Biochemist: This site asks a binder to meet acidic side chains and exposed backbone in one place, and aromatic and aliphatic surface close by. The target is a fibronectin type III domain-containing protein from a Saprospiraceae bacterium, and the design is an 80-residue minibinder.

Target: MLKTLVFLWLALPFLPGLTSGPPAVTCDCPDIADLQKTGQTSNSITFEWSPVDGATTYKVRYYRQDDQYTSSFQYTGQTSFSFTNLPEGTYTFYFMAVCGSGESGIVVEDLIQI

Starting binder: QKYYIYINGKYEEVTEYEYKKSRMIKRMRNMLYEMLSQYLIKKSVLNIFLKEDPDDKEAQFLLKKLEMNKKIILFMLKNL

Predicted complex (target, then binder):
Amino acid sequence: MLKTLVFLWLALPFLPGLTSGPPAVTCDCPDIADLQKTGQTSNSITFEWSPVDGATTYKVRYYRQDDQYTSSFQYTGQTSFSFTNLPEGTYTFYFMAVCGSGESGIVVEDLIQI
Amino acid sequence: QKYYIYINGKYEEVTEYEYKKSRMIKRMRNMLYEMLSQYLIKKSVLNIFLKEDPDDKEAQFLLKKLEMNKKIILFMLKNL
């Protein structure tokens, strides 16, 4: 029973995530341009970036390759974010801005060793 | 109504068509990354099942299909 339900879920086509509807504003939401790693410890990493013009918030998340774990999105109004309580492993970090016009393109920091 | 996209550190005025095309490409790229996130979750679950039973033919088939879908997603990302 449980395996059958899981396999039915696996066989479903990928579903697009819900995104914001068509924007009402005329200015694009720029991609984060100068993302920088500003600190790292054995279980944390900090990134900073320049403010994106028109952004109301930023979305971030990570993927850990070692156990194939994808975090949920986390949100911040700041142009800095610290991922904490990270087990040792190989990571990919994802960043985007959220504007009234919609989301920016995703910026990716791949193959980061914690 | 005027339309702007961000190019080389500043907003440039563009046509409505160019603006909508730029927004569509960004939405498609973000959707492809979401599909990769779903791929990673499904792969993790399939790997658990294959660790328990490496000869599970249904799980092997689903994994092959999933890996083909990932290659298509990566191809589309490279060509946006």

Structural biologist: Nothing here is measured: the structures are computed, and a prediction model's interface score decides each outcome. Every trial is compared with the parent, the best design so far, which stays unless a variant beats it.

Biochemist: What do R29F and Y33I do in the binder's first helix?

Structural biologist: Predicted affinity falls. In the parent, R29 hydrogen-bonds to the backbone of target I106, and Y33 rests against target Y94, I106 and V108. Phenylalanine cannot supply that bond, but the variant has no reliable pose, so its new contacts are unknown.

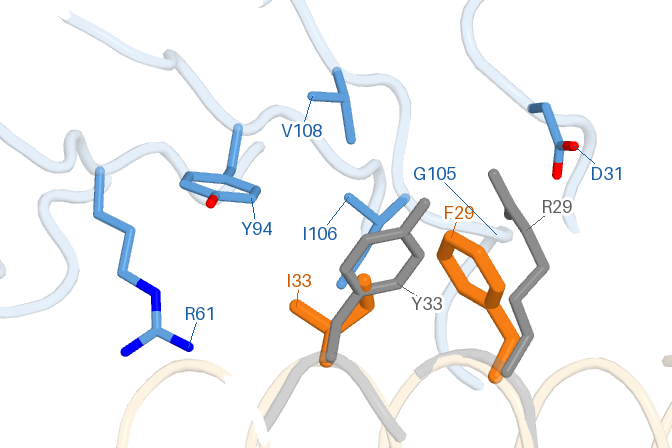
R29F and Y33I laid onto the parent's pose near target Y94, I106 and V108, with old side chains gray, new ones orange and target residues blue. These views use one predicted model apiece and draw its polar contacts as dashes; the discussion ignores those that don't recur across predictions.

Biochemist: And Y6L with L62E?

Structural biologist: Far inferior by the score, with no dependable placement. Y6, on the first strand, lies against target P30, and L62, on the second helix, against target F7 and A11. Trading a ring for leucine or putting charge on a greasy patch could each be costly.

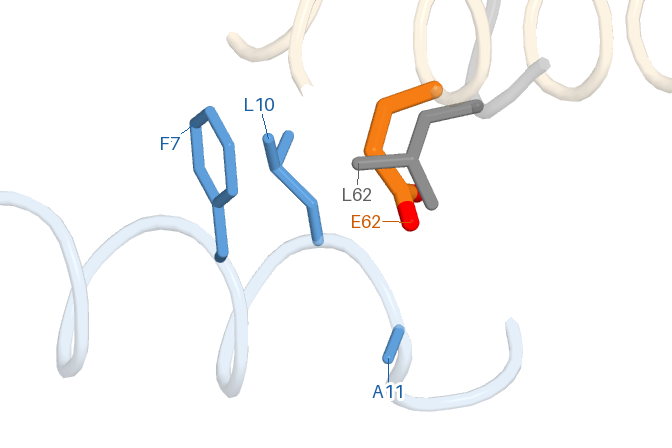
L62E with target F7, L10 and A11.

Biochemist: How about N30D and S37A, in the first helix?

Structural biologist: Predicted affinity drops, and the pose becomes uncertain. N30 hydrogen-bonds to the backbone of target S104 and I106, and S37 to target R61. Aspartate lacks the amide's donor group, and alanine lacks the hydroxyl.

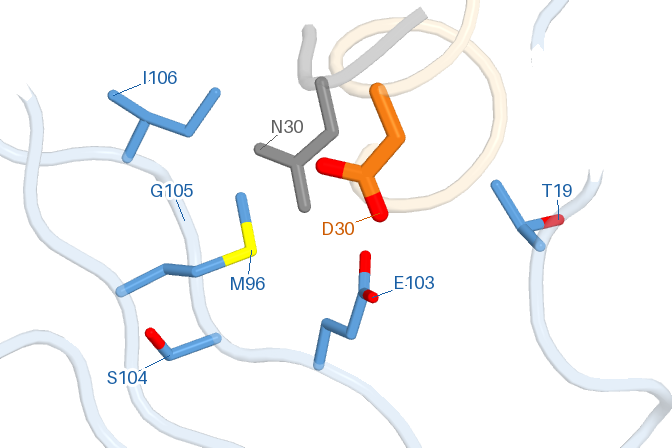
N30D laid onto the parent's pose near target S104, G105 and I106.

Biochemist: What about N30S with F49I?

Structural biologist: That pair is far inferior by the score and cannot be placed with confidence. Serine may be too short for N30's backbone bonds, while isoleucine replaces a ring that lies against target K3, V6 and F7.

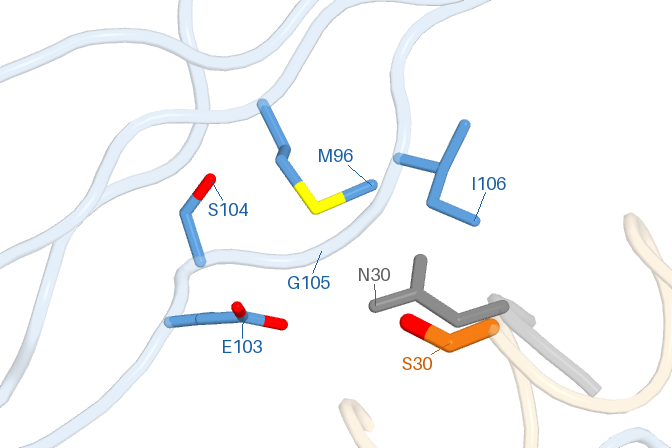
N30S with target S104, G105 and I106.

Biochemist: And Q1R with N30Y?

Structural biologist: Predicted affinity falls, with no settled pose. Q1, at the binder's tip, only grazes target T26. I suspect tyrosine fits poorly where N30's compact amide meets the target loop, though the edits are not separated.

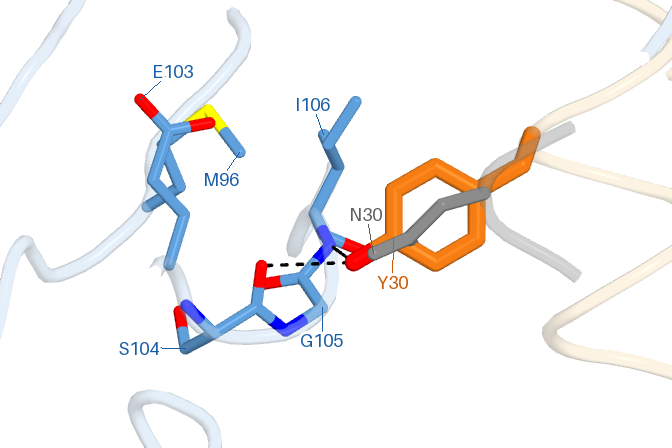
N30Y with target M96, S104 and I106.

Biochemist: What comes of Y11E and Y39L?

Structural biologist: The variant is inferior by the score, and its position is unresolved. Y11, on the second strand, touches target C27, D28 and D53 and bonds to D28's backbone, while helical Y39 touches target F14. A glutamate beside two aspartates would plausibly be repelled.

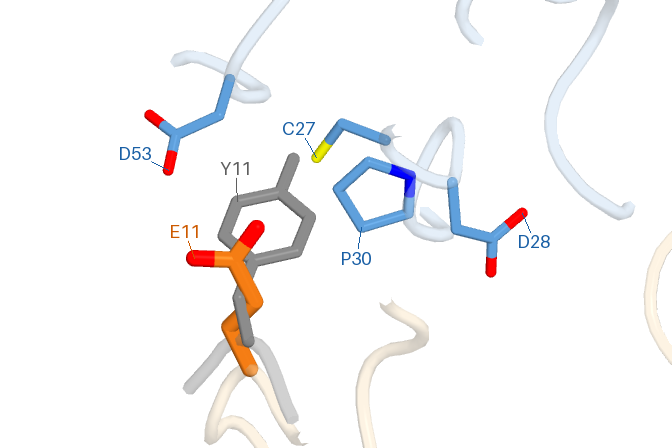
Y11E with target C27, D28 and D53.

Biochemist: How do Y33V and K43N fare in the first helix?

Structural biologist: Predicted affinity rises sharply, and this becomes the parent. V33 keeps only target I106 from tyrosine's partners, and N43 has no lasting contact where lysine brushed target Q68. The binder also shifts: its K26, N30 and E34 gain packing against target S104, G105 and Y94, respectively. Binder Y11 leaves target D53, S37 loses its bond to target R61, and L40 leaves target Y63. A smaller residue at 33 may let the helix settle differently, but Y33I was part of a losing pair, and K43N may contribute.

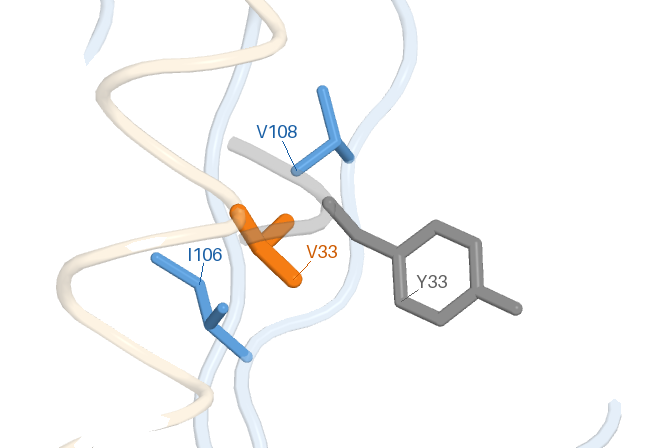
Y33V near target I106 and V108, with the old binder laid onto the new pose.

Biochemist: What about Y4H, Y6L and Y11W on the strands?

Structural biologist: They are far inferior by the score, leaving no trustworthy pose. Y4 pairs its backbone with target T26 and D28 and covers target V25 and C27. Y6 meets target P30, and Y11 bonds to D28's backbone. Histidine could keep the pairing, so changed side-chain fit seems the likelier problem.

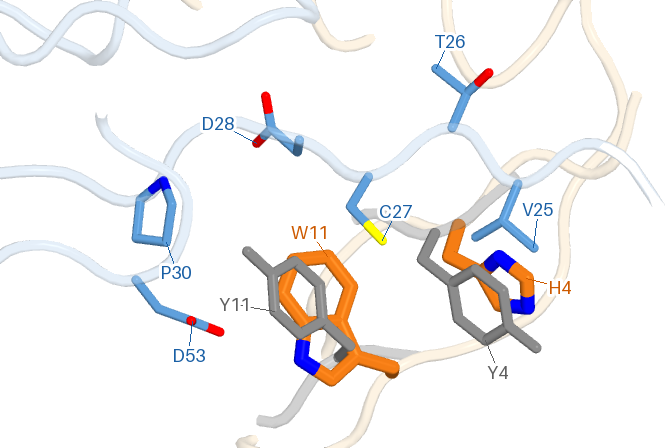
Y4H and Y11W laid onto the parent's pose near target V25, C27 and D28.

Biochemist: And R23G, I41V and K42F along the first helix?

Structural biologist: Predicted affinity falls steeply. Glycine gives up R23's salt bridge with target D28 and its bond to target E103's backbone. I41 nestles among target Y63, Q65, T90, Y91 and L111, whereas valine reaches only Y63. F42 loses lysine's bonds to Y63 and Q65. Binder Y6 and Y19 gain contacts with target D28 and C27, but K26 loses its salt bridge to target D31, and E34 and S37 stop packing against target Y94. The losses evidently outweigh the gains.

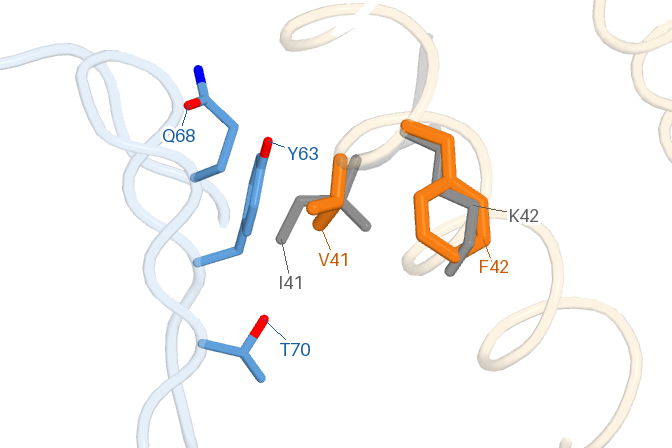
I41V and K42F near target Y63, Q68 and T70, with the old binder laid onto the new pose.

Biochemist: What do Y39I, S44H and D56T give?

Structural biologist: A design superior by the score, so all three carry into the new parent. Helix position 39 and loop position 56 have no stable target contact before or after. H44 sits against target L111, as serine did. Its ring may cover that leucine better, but the contacts do not really explain the gain.

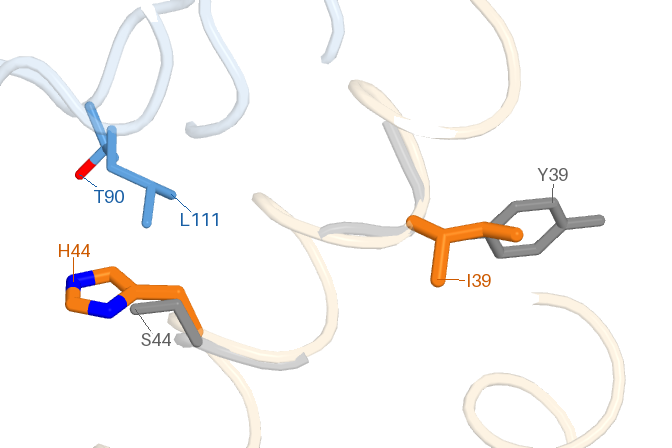
S44H and Y39I with target T90 and L111.

Biochemist: How about K26R, V33Y and H44K?

Structural biologist: Predicted affinity drops heavily, and no clear pose emerges. Binder K26 bridges target D28 and D31 and bonds to target C29's backbone, a niche that arginine's broader head may not fit. The other edits restore bulk beside target I106 and put a charge by target L111.

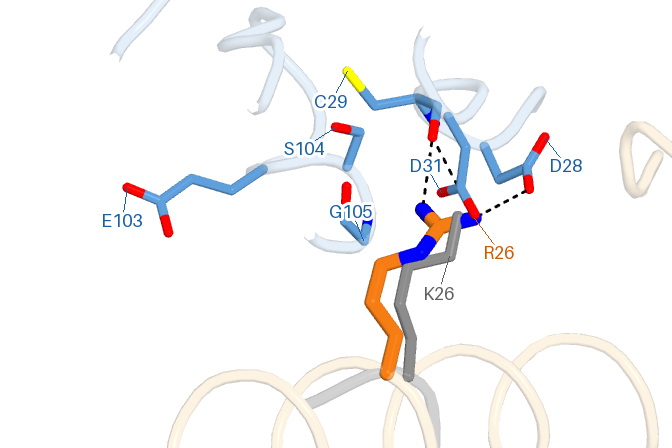
K26R with target D28, C29 and D31.

Biochemist: And K26R with N30A and K42R?

Structural biologist: Far inferior by the score, without a convincing placement. Besides changing the lysine between the target's aspartates, this removes N30's bonding amide and reshapes K42's link to target Y63 and Q65.

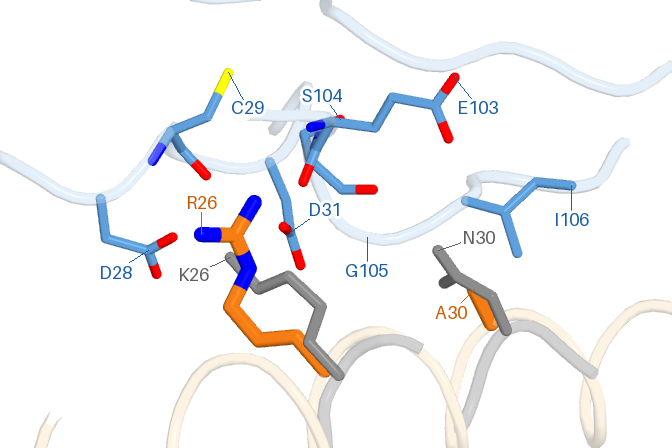
K26R and N30A laid onto the parent's pose near target D28, D31, S104 and I106.

Biochemist: What happens with N30F and I41D?

Structural biologist: Predicted affinity plunges, and the binder's position is left open. Phenylalanine cannot make N30's backbone bonds, and aspartate brings charge to I41's largely nonpolar seat around target Y63, Y91 and L111. Either could be enough.

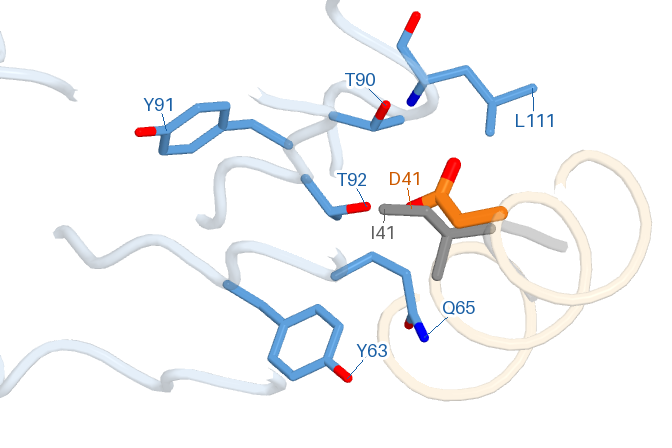
I41D laid onto the parent's pose near target Y63, Y91 and L111.

Biochemist: What about K26R, E34Q and K42R?

Structural biologist: By the score they are far inferior, with no reliable pose. E34 forms a salt bridge with target R61, which neutral glutamine cannot keep. Every variant containing K26R loses heavily, which casts suspicion on it, though it never appears alone.

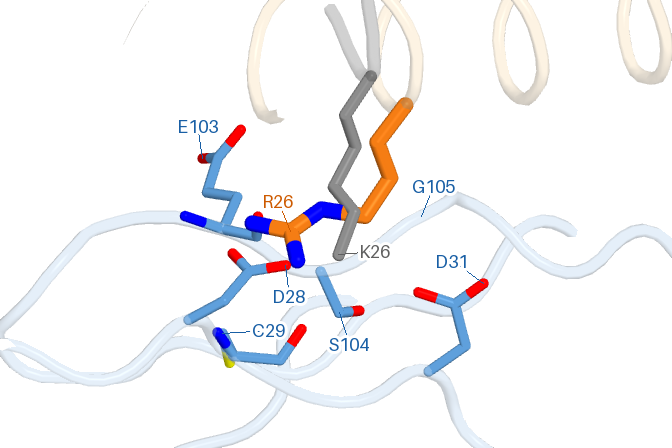
K26R laid onto the parent's pose near target D28, C29 and D31.

Biochemist: And I5L with R29P?

Structural biologist: There is a large fall in predicted affinity, and the pose is undetermined. I5 lies against target D28, while R29 now only skims target I106. Proline could distort the helix just before N30, and leucine favors a strand less than isoleucine does.

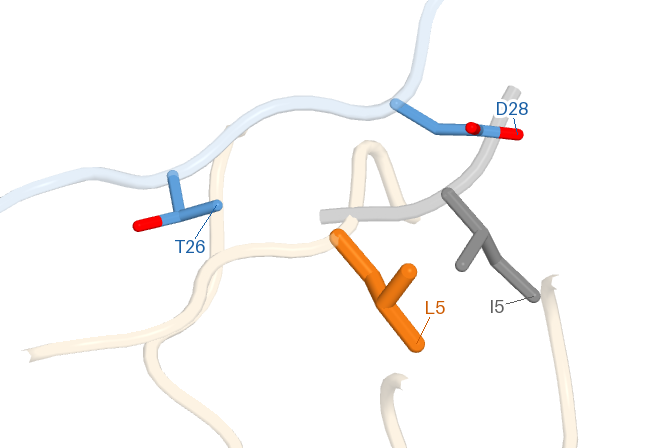
I5L laid onto the parent's pose near target T26 and D28.

Biochemist: How do K2R, R29Y and H44N turn out?

Structural biologist: Far inferior by the score, and not placed with any certainty. K2 pairs with target A24 and T26 through backbone, which arginine shares, and R29 contributes little contact. Losing H44's ring beside target L111 may matter, but the contacts give no clear cause.

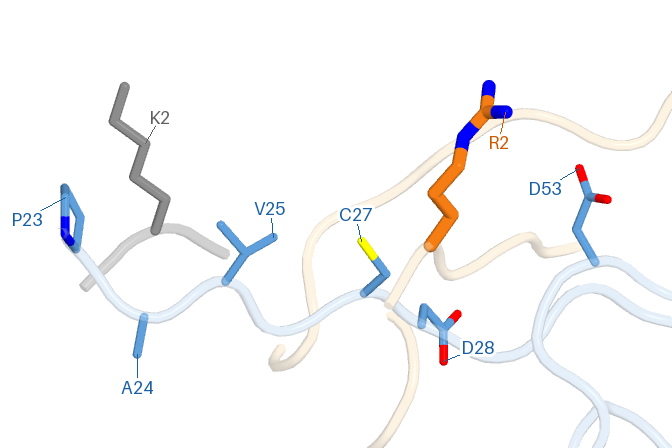
K2R laid onto the parent's pose near target A24, V25 and C27.

Biochemist: What about R23K with V33Y?

Structural biologist: Predicted affinity falls a long way, with no firm pose. Lysine keeps the charge but may not span target D28 and E103's backbone as R23 does. Tyrosine again replaces valine beside target I106, consistent with bulk being unwelcome there, though neither edit is isolated.

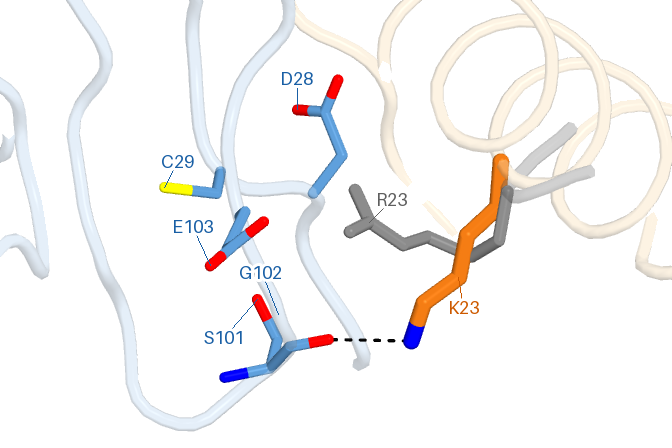
R23K with target D28, G102 and E103.

Biochemist: Which design is best overall, and what does this target want?

Structural biologist: The best carries Y33V, Y39I, K43N, S44H and D56T. It is far superior to the start by the score, and its interface is confidently predicted.

Final binder: QKYYIYINGKYEEVTEYEYKKSRMIKRMRNMLVEMLSQILIKNHVLNIFLKEDPDTKEAQFLLKKLEMNKKIILFMLKNL

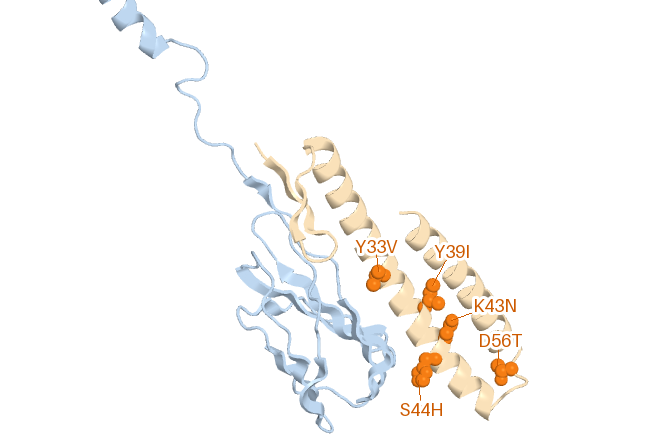
The final complex, with the target pale blue, the binder pale orange and side chains that differ from the start as orange spheres.

Structural biologist: The predictions favor a binder strand whose K2 and Y4 pair with the target backbone at A24, T26 and D28, with tyrosines at binder positions 4, 6 and 11 covering target V25, C27 and P30. On the helix, they favor R23 and K26 against the target's D28 and D31 acidic patch, N30's amide on the backbone of target S104 and I106, and a small valine at 33 beside I106. Further along, binder E34 pairs with target R61, S37 and Q38 bond to target Y94, hydrophobic I41 fills the seat by target Y63 and L111, K42 bonds to target Y63 and Q65, and H44 lies on L111.

The predictions argue against replacing N30, restoring tyrosine at 33, putting acids at binder positions 11 or 41, adding proline to the helix, and assuming lysine and arginine are interchangeable. Since every trial combines edits, each of these single-position preferences remains an inference.